# Designing a nanobody against a bacterial PC4-like protein

The target is a bacterial transcriptional coactivator p15 (PC4) C-terminal domain-containing protein: MDKEEGEIGRMQINPTDYLLFSIKEYKGKQYIDLRKYVVSDSYTGFTKQGVRFASELFNEFEEKIELLKEALPKNESKS

The starting binder is a nanobody: QVQLVESGGGLVQAGGSLRLSCAASGSTLIILQMGWYRQAPGKQRELVAVITSSGSTHYADSVEGRSTISSDNAKNTVYLQLSSLKPEDTAVYYCNAVYDDFDNPFELYFYWGQGTQVTVSS

Structure prediction before any mutation:
């Protein structure tokens, strides 16, 4: 399956579900879109489960991801 | 009001072919994907094929190699060509469309057609 328009990557969450990382553009503005995407026998495609925010908030988002990483108990993995 | 209108169903003999069409109308929102699903009596609805606005496609294993999904984005229309039809392809085929609403950026809208019957005789 090829990448969706604007897709940067996807992280498999379980056998049928992915977290889809996308950059979307609308009316000259860029948005980060993080969304559940499903590949299953009953449905394949985008879902309503997601968040979208303006790309200029990316640095704050990255800071909050680092807080999540630091809050995890001894979970430093390079796979 | 969004409407999805399927056409192209009917009775066909095993080994034959059909082309299904689904035209979407009634909204200026962006269509992210359109697809075909089917439901046989007493069975759960299953995916047949999906195509996204970027042209990416996905097919169920049961129809891969004998089906082609395509779109005419200018007409908001999706097509499904099925060939080498088998009795187990008998089902109601439903069109699906997913729309993106940037004026309400946290909502996608899902619409389904009323379906078109495909009957494959042996």
């Amino acid at each position: 399956m090829d990448k969706e328009e604007g897709e940067i990557g996807r992280m498999q969450i379980n056998p049928t579900d992915y977290l889809l990382f996308s950059i979307k553009e609308y009316k000259g503005k860029q948005y980060i879109d993080l969304r559940k995407y499903v590949v299953s026998d009953s449905y394949t495609g985008f879902t309503k489960q997601g968040v979208r925010f303006a790309s200029e908030l990316f640095n704050e988002f990255e800071e909050k991801i680092e807080l999540l990483k630091e809050a995890l108990p001894k979970n430093e993995s390079k796979s | 009001q969004v409407q999805l209108v399927e056409s192209g169903g009917g009775l066909v003999q095993a080994g034959g072919s059909l082309r299904l069409s689904c035209a979407a109308s009634g909204s200026t929102l962006i269509i992210l994907q359109m697809g075909w699903y089917r439901q046989a009596p007493g069975k759960q609805r299953e995916l047949v094929a999906v195509i996204t606005s970027s042209g990416s496609t996905h097919y169920a294993d049961s129809v891969e190699g004998r089906s082609t999904i395509s779109s005419d984005n200018a007409k908001n229309t999706v097509y499904l060509q099925l060939s080498s039809l088998k009795p187990e392809d008998t089902a109601v085929y439903y069109c699906n469309a997913v729309y993106d609403d940037f004026d309400n950026p946290f909502e996608l809208y899902f619409y389904w057609g009323q379906g078109t019957q495909v009957t494959v005789s042996s």

The site spans target strands carrying K24, Y26, R35, F46 and R52, neighboring loop residues such as Y43 and K48, and the acidic N-terminal stretch. Numbering is sequential along each chain, without an antibody scheme.

All structures and binding outcomes here are computed, and none has been measured. Each trial applies swaps to the baseline, the best binder so far.

## Trial 1

Q: What does S53H+F106E+F110E do? Binder S53 grazes target E5, F106 rests on target R52, and F110 lies against target Y43, T47 and K48.

A: The swaps are predicted to be tolerated, with no clear gain, so the baseline stays. H53 still grazes target E5, while E106 and E110 only brush target K48 and Y43, respectively. The contacts do not explain why losing aromatic packing costs so little.

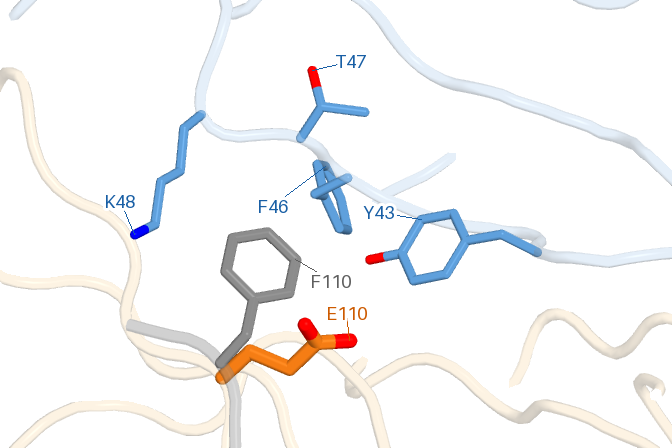
F110E near target Y43, F46, T47 and K48, with the old side chain gray, the new one orange and target residues blue. Only one of the repeated predictions is pictured each time, with dashes for its possible hydrogen bonds; a bond that most other predictions lack is treated as absent in the text.

## Trial 2

Q: Binder V98 skims target Y43, and L108 sits against target R35. How does V98I+L108N fare?

A: Predicted affinity is lower, and the pair is dropped. The variant has no reliable modelled placement, so its contacts cannot be read. Replacing a nonpolar leucine with a polar amide may cost packing, but neither swap is tested alone.

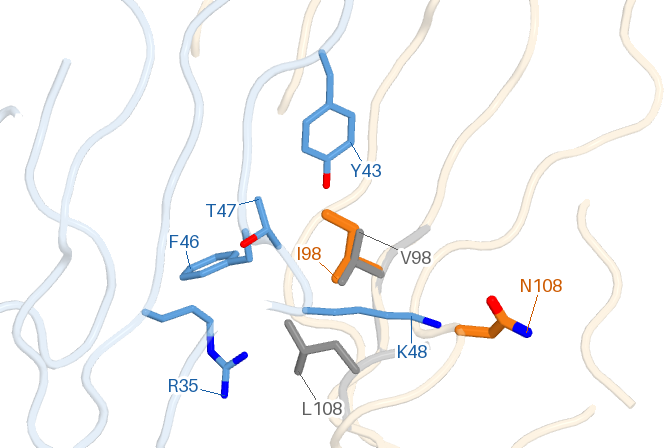
L108N and V98I overlaid on the baseline pose, with target R35, Y43, F46, T47 and K48.

## Trial 3

Q: In the binder's CDR2, S54 contacts target E5 and S56 hydrogen-bonds to the target K3 backbone. What follows from S54H+S56A?

A: Predicted affinity is about the same, and the baseline stands. H54 keeps the contact, while A56, lacking a hydroxyl, merely brushes target K3 and E4. The lost hydrogen bond probably contributes little.

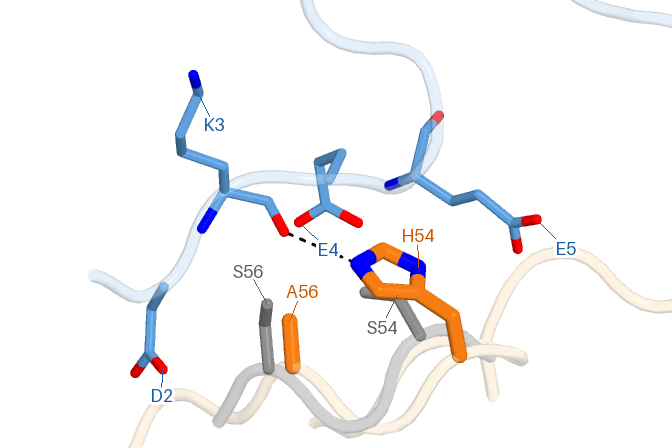
S54H and S56A beside target D2, K3, E4 and E5.

## Trial 4

Q: Binder D100, in CDR3, forms a salt bridge with target R52. What is the effect of D100E?

A: This swap is predicted to stabilize the complex and enters the baseline. E100 bridges both target R35 and R52, probably because an extra methylene brings its negative charge within reach of both. Nearby, the binder P105 backbone gains a hydrogen bond to target R35, and binder L108 shifts from that arginine to target K48.

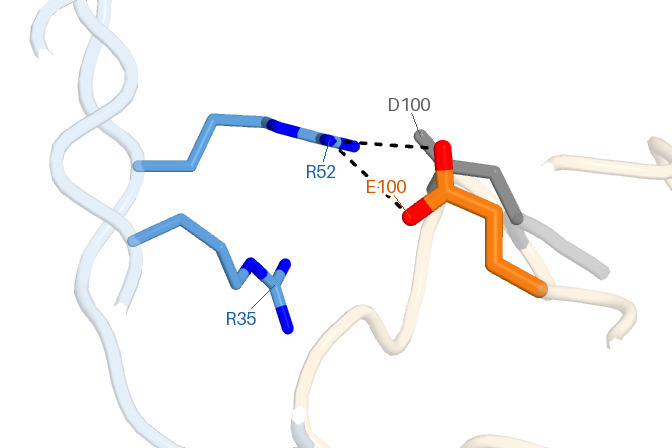
D100E with target R35 and R52.

## Trial 5

Q: How does S54R+P105D+E107Y compare? Binder S54 hydrogen-bonds to target E4 and contacts E5. Binder P105 bonds through its backbone to target R35 and rests on R52, while binder E107 has no lasting partner.

A: The combination is predicted to destabilize the complex and is discarded. Y107 gains a hydrogen bond to target K48, but R54 loses the bond to target E4 and D105 disengages. Binder E100 also loses its bridge to target R35, suggesting that disturbing CDR3 outweighs the gain.

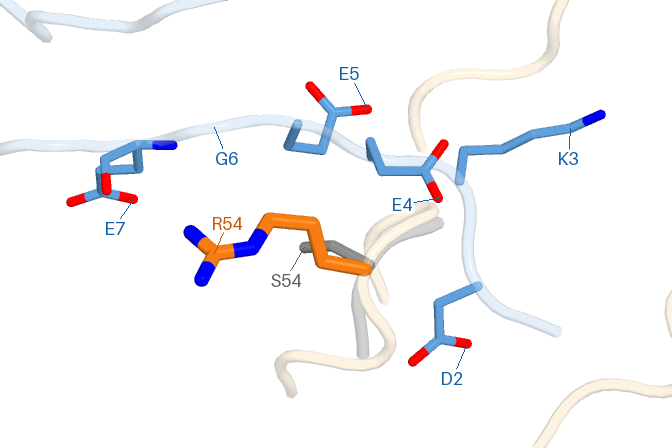
S54R beside the target stretch from D2 to E7.

## Trial 6

Q: Binder S56 touches target D2 and bonds to the K3 backbone. Binder E100 bridges target R35 and R52, and F110 rests on target Y43. What happens with S56N+E100Y+F110Y?

A: These swaps are predicted to be damaging, so the baseline holds. N56 adds a hydrogen bond to target E4, and Y110 extends to target T47 and K48. Y100 hydrogen-bonds to target D33 and R52 but, being neutral, cannot form salt bridges. That loss is a plausible cause, though it is not isolated.

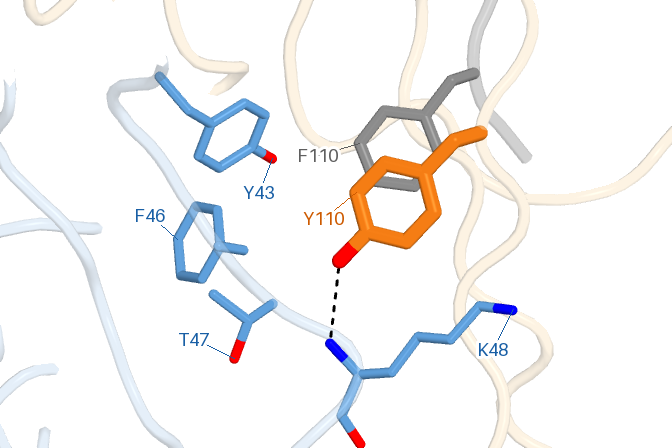
F110Y with target Y43, F46, T47 and K48.

## Trial 7

Q: In CDR3, binder P105 contacts target R35 and R52, F106 lies on target G50, and F110 on target Y43. What comes of P105G+F106L+F110W?

A: Predicted affinity is much higher, and all three swaps join the baseline. The G105 backbone bonds to target R52. L106 bonds through its backbone to target R35 and nestles among R35, K48, G50, V51 and R52. W110 hydrogen-bonds to target Y43 and lies against it and K48.

Binder E100 and D103 also gain salt bridges to target K24 and K27, respectively, although E100 now approaches the like-charged target D33. Glycine's flexibility may let the loop settle more closely, but the credit belongs to the set.

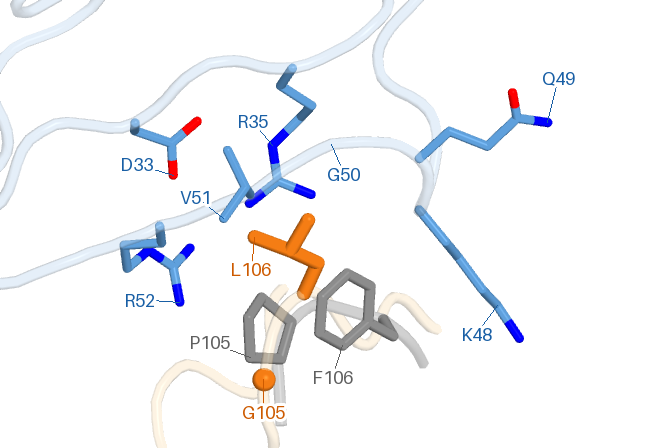
F106L and P105G among target R35, K48, G50, V51 and R52.

## Trial 8

Q: Binder Q33, in CDR1, hydrogen-bonds to the backbone of target T44 and F46 and lies against G45 and F46. What does Q33I do?

A: It is predicted to destabilize the complex and is not kept. I33 retains only the packing on target F46. An exposed backbone needs polar partners, and isoleucine's side chain offers none, which likely explains the loss.

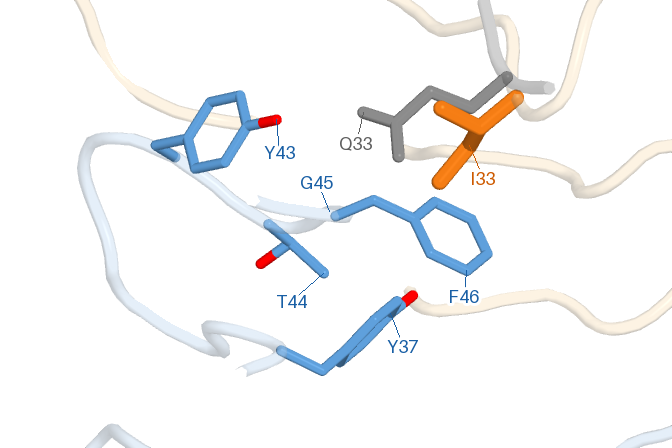
Q33I facing target Y37 and Y43 through F46.

## Trial 9

Q: Binder S56 now has no persistent partner, while L108 lies along target F46, T47 and K48. How does S56N+L108V fare?

A: Predicted affinity is lower, leaving the baseline in place. N56 hydrogen-bonds to target E4 and the K3 backbone, but V108 reaches only target K48. Framework contacts with target V39 and T44 also fade. Valine may be too short, although asparagine at 56 has now appeared in both this setback and trial 6.

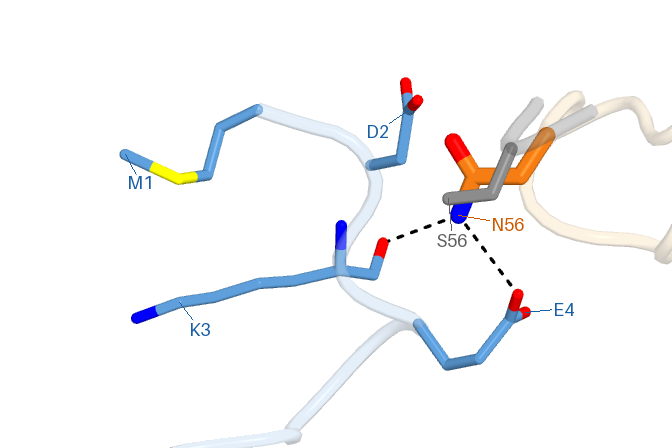
S56N near target M1, D2, K3 and E4.

## Trial 10

Q: What about Q33L+E107D? Binder Q33 bonds to the backbone of target T44 and F46, and binder E107 forms a salt bridge with target K48.

A: The pair is predicted to be severely damaging and is dropped. Like isoleucine, L33 keeps only the packing on target F46, while the shorter D107 scarcely reaches target K48. Losing the salt bridge probably compounds the loss of hydrogen bonds.

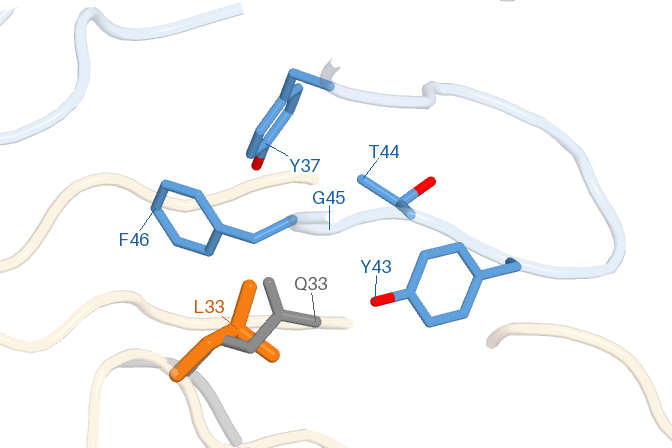
Q33L with target Y37, Y43, T44, G45 and F46.

## Trial 11

Q: Binder S53 has no stable contact, and L106 sits among target R35, K48 and G50 through R52. What results from S53R+L106Y?

A: Predicted affinity is much lower, so the baseline is retained. R53 gains a salt bridge to target E5, but Y106 engages only target R52, and binder E100 loses its bridge to target K24. An aromatic ring seems to fit this spot less well than leucine, consistent with the earlier phenylalanine's sparse contacts.

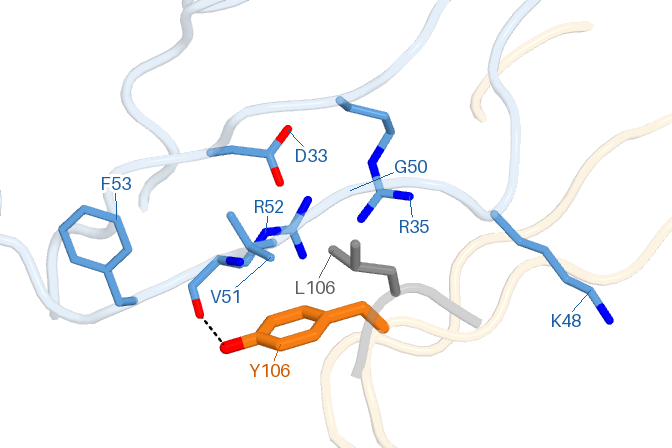
L106Y near target R35, K48, G50, V51 and R52.

## Trial 12

Q: Binder S56 lacks a regular partner, and V98 skims target Y43. What is the effect of S56K+V98I?

A: The pair is predicted to be advantageous and becomes part of the baseline. K56 grazes target E7, and I98 brushes target Y43, G45 and F46. Binder Q33 trades its bond to the target F46 backbone for one to target Y37.

Such light contacts leave the cause uncertain, though lysine may suit the acidic surroundings and isoleucine may fill space. The reappearance of V98I points toward L108N as the problem in trial 2.

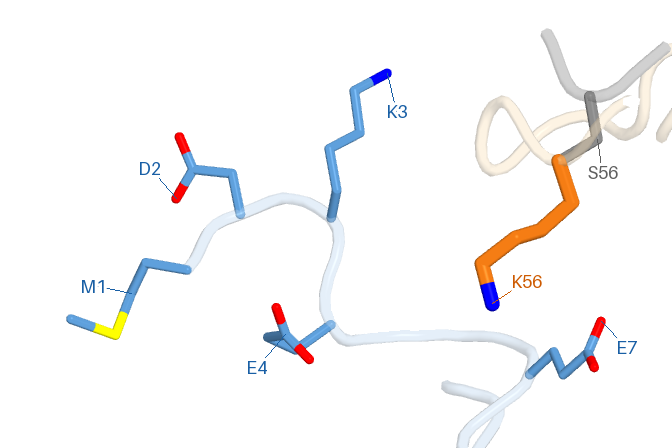
S56K near target D2, K3, E4 and E7.

## Trial 13

Q: In CDR2, binder T52 rests on target F46 and S54 grazes target E5. How does T52M+S54M compare?

A: Both together are predicted to be tolerated, without displacing the baseline. M52 touches target Y37 as well as F46, while M54 only skims target G6 and E7. The added nonpolar surface apparently earns little here.

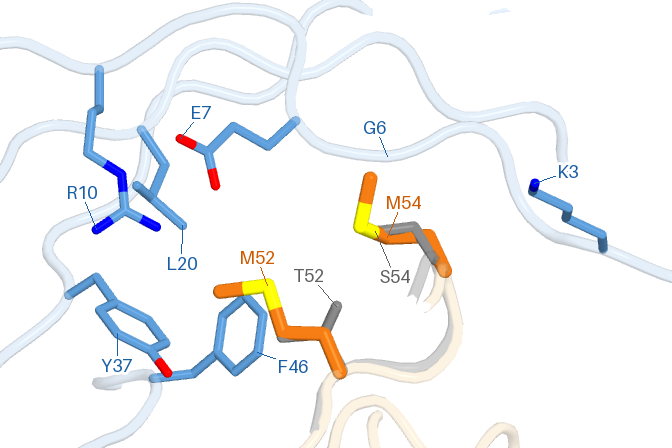
T52M and S54M with target G6, E7, Y37 and F46.

## Trial 14

Q: Binder L32 lies against target F46, and L108 against target F46, T47 and K48. What follows from L32I+L108S?

A: These swaps are predicted to destabilize the complex strongly and are discarded. No dependable binding arrangement emerges. Serine removes much of leucine's nonpolar surface, a plausible cause given the other setbacks involving position 108, but altered branching at position 32 could also contribute.

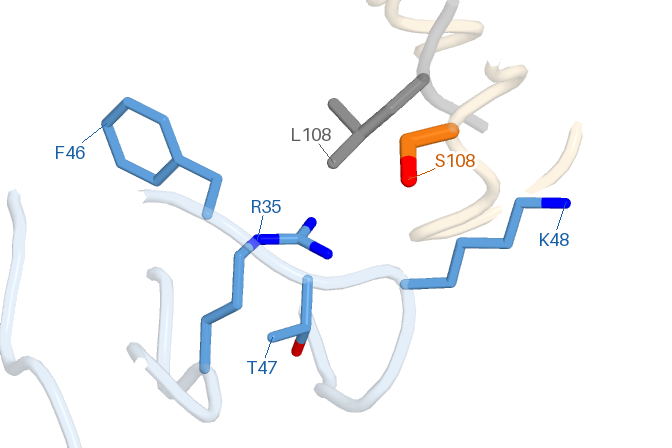
L108S with target R35, F46, T47 and K48.

## Trial 15

Q: Binder T52 contacts target F46. What does T52M do alone?

A: Predicted affinity is essentially unchanged, and the baseline keeps threonine. M52 again reaches target Y37 and F46. Comparison with trial 13 suggests that S54M also has little effect.

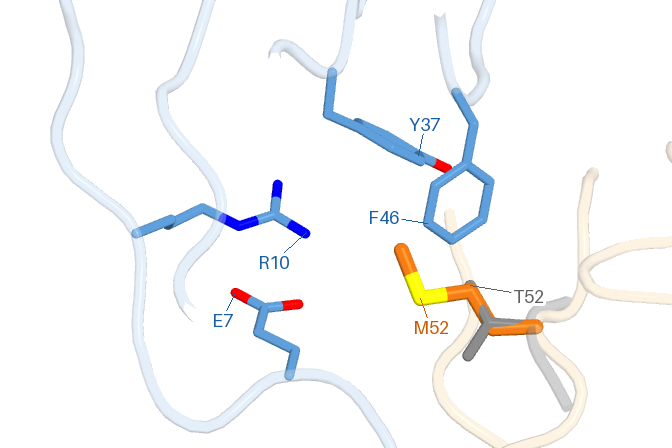
T52M near target E7, R10, Y37 and F46.

## Trial 16

Q: Binder T52 touches target F46, F102 lies against target K24, Y26, Y31 and R52, and E107 bridges to target K48. How does T52H+F102T+E107W fare?

A: The set is predicted to be highly damaging and is not adopted. Its placement on the target is too uncertain to interpret. Giving up both broad aromatic packing and a salt bridge could explain the result, but individual effects cannot be separated.

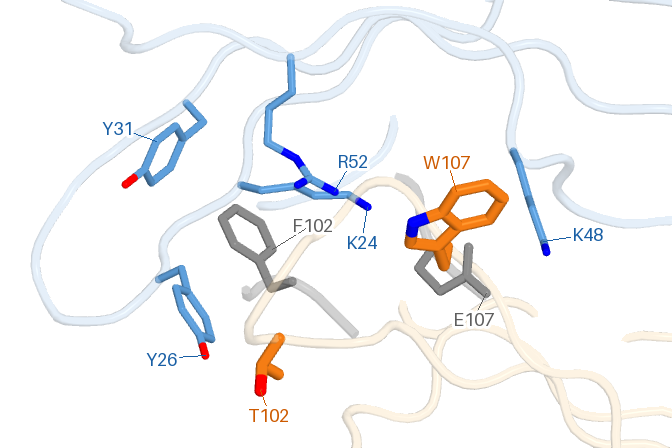
E107W and F102T overlaid on the baseline pose, with target K24, Y26, Y31, K48 and R52.

## What the target wants

The best design, from trial 12, carries S56K+V98I+D100E+P105G+F106L+F110W. Its modelled interface is confident, and its predicted affinity is much higher than at the start.

Final sequence: QVQLVESGGGLVQAGGSLRLSCAASGSTLIILQMGWYRQAPGKQRELVAVITSSGKTHYADSVEGRSTISSDNAKNTVYLQLSSLKPEDTAVYYCNAIYEDFDNGLELYWYWGQGTQVTVSS

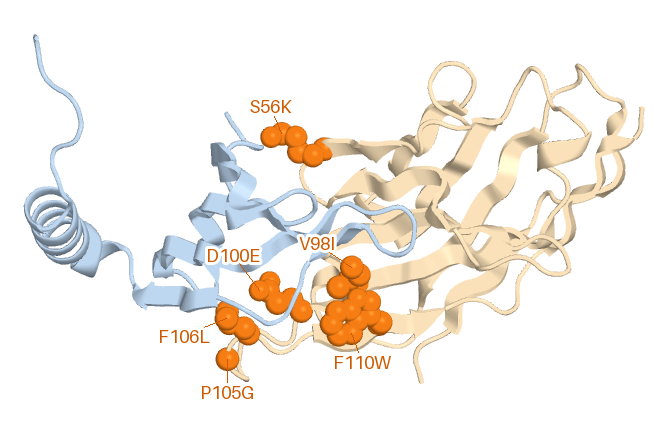
The final complex, with the target pale blue, the binder pale orange and side chains that differ from the start as orange spheres.

The predictions favor an acidic CDR3 facing the target's basic residues: E100 for target K24, R35 and R52, D103 for target K27, and E107 for target K48. They also favor a polar Q33 beside the target T44 backbone. Single swaps directly support glutamate at 100 and glutamine at 33, while other preferences rest on contacts and combined swaps.

For packing, the models favor binder F102 against target Y26 and Y31, L32 and L108 against target F46, and the G105, L106 and W110 set along target R35, Y43, K48 and R52. Binder framework residues Y37, L47 and H58 meet the target around T44. K56 and I98 help as a pair, whereas binder positions 52 and 54 accept methionine without predicted benefit.

The predictions argue against aliphatic replacements at binder 33 and, less directly, against shortening 107 or 108, removing the charge at 100 or the ring at 102, and placing tyrosine at 106. New polar contacts with the target's N-terminal stretch do not appear to repay losses at these positions.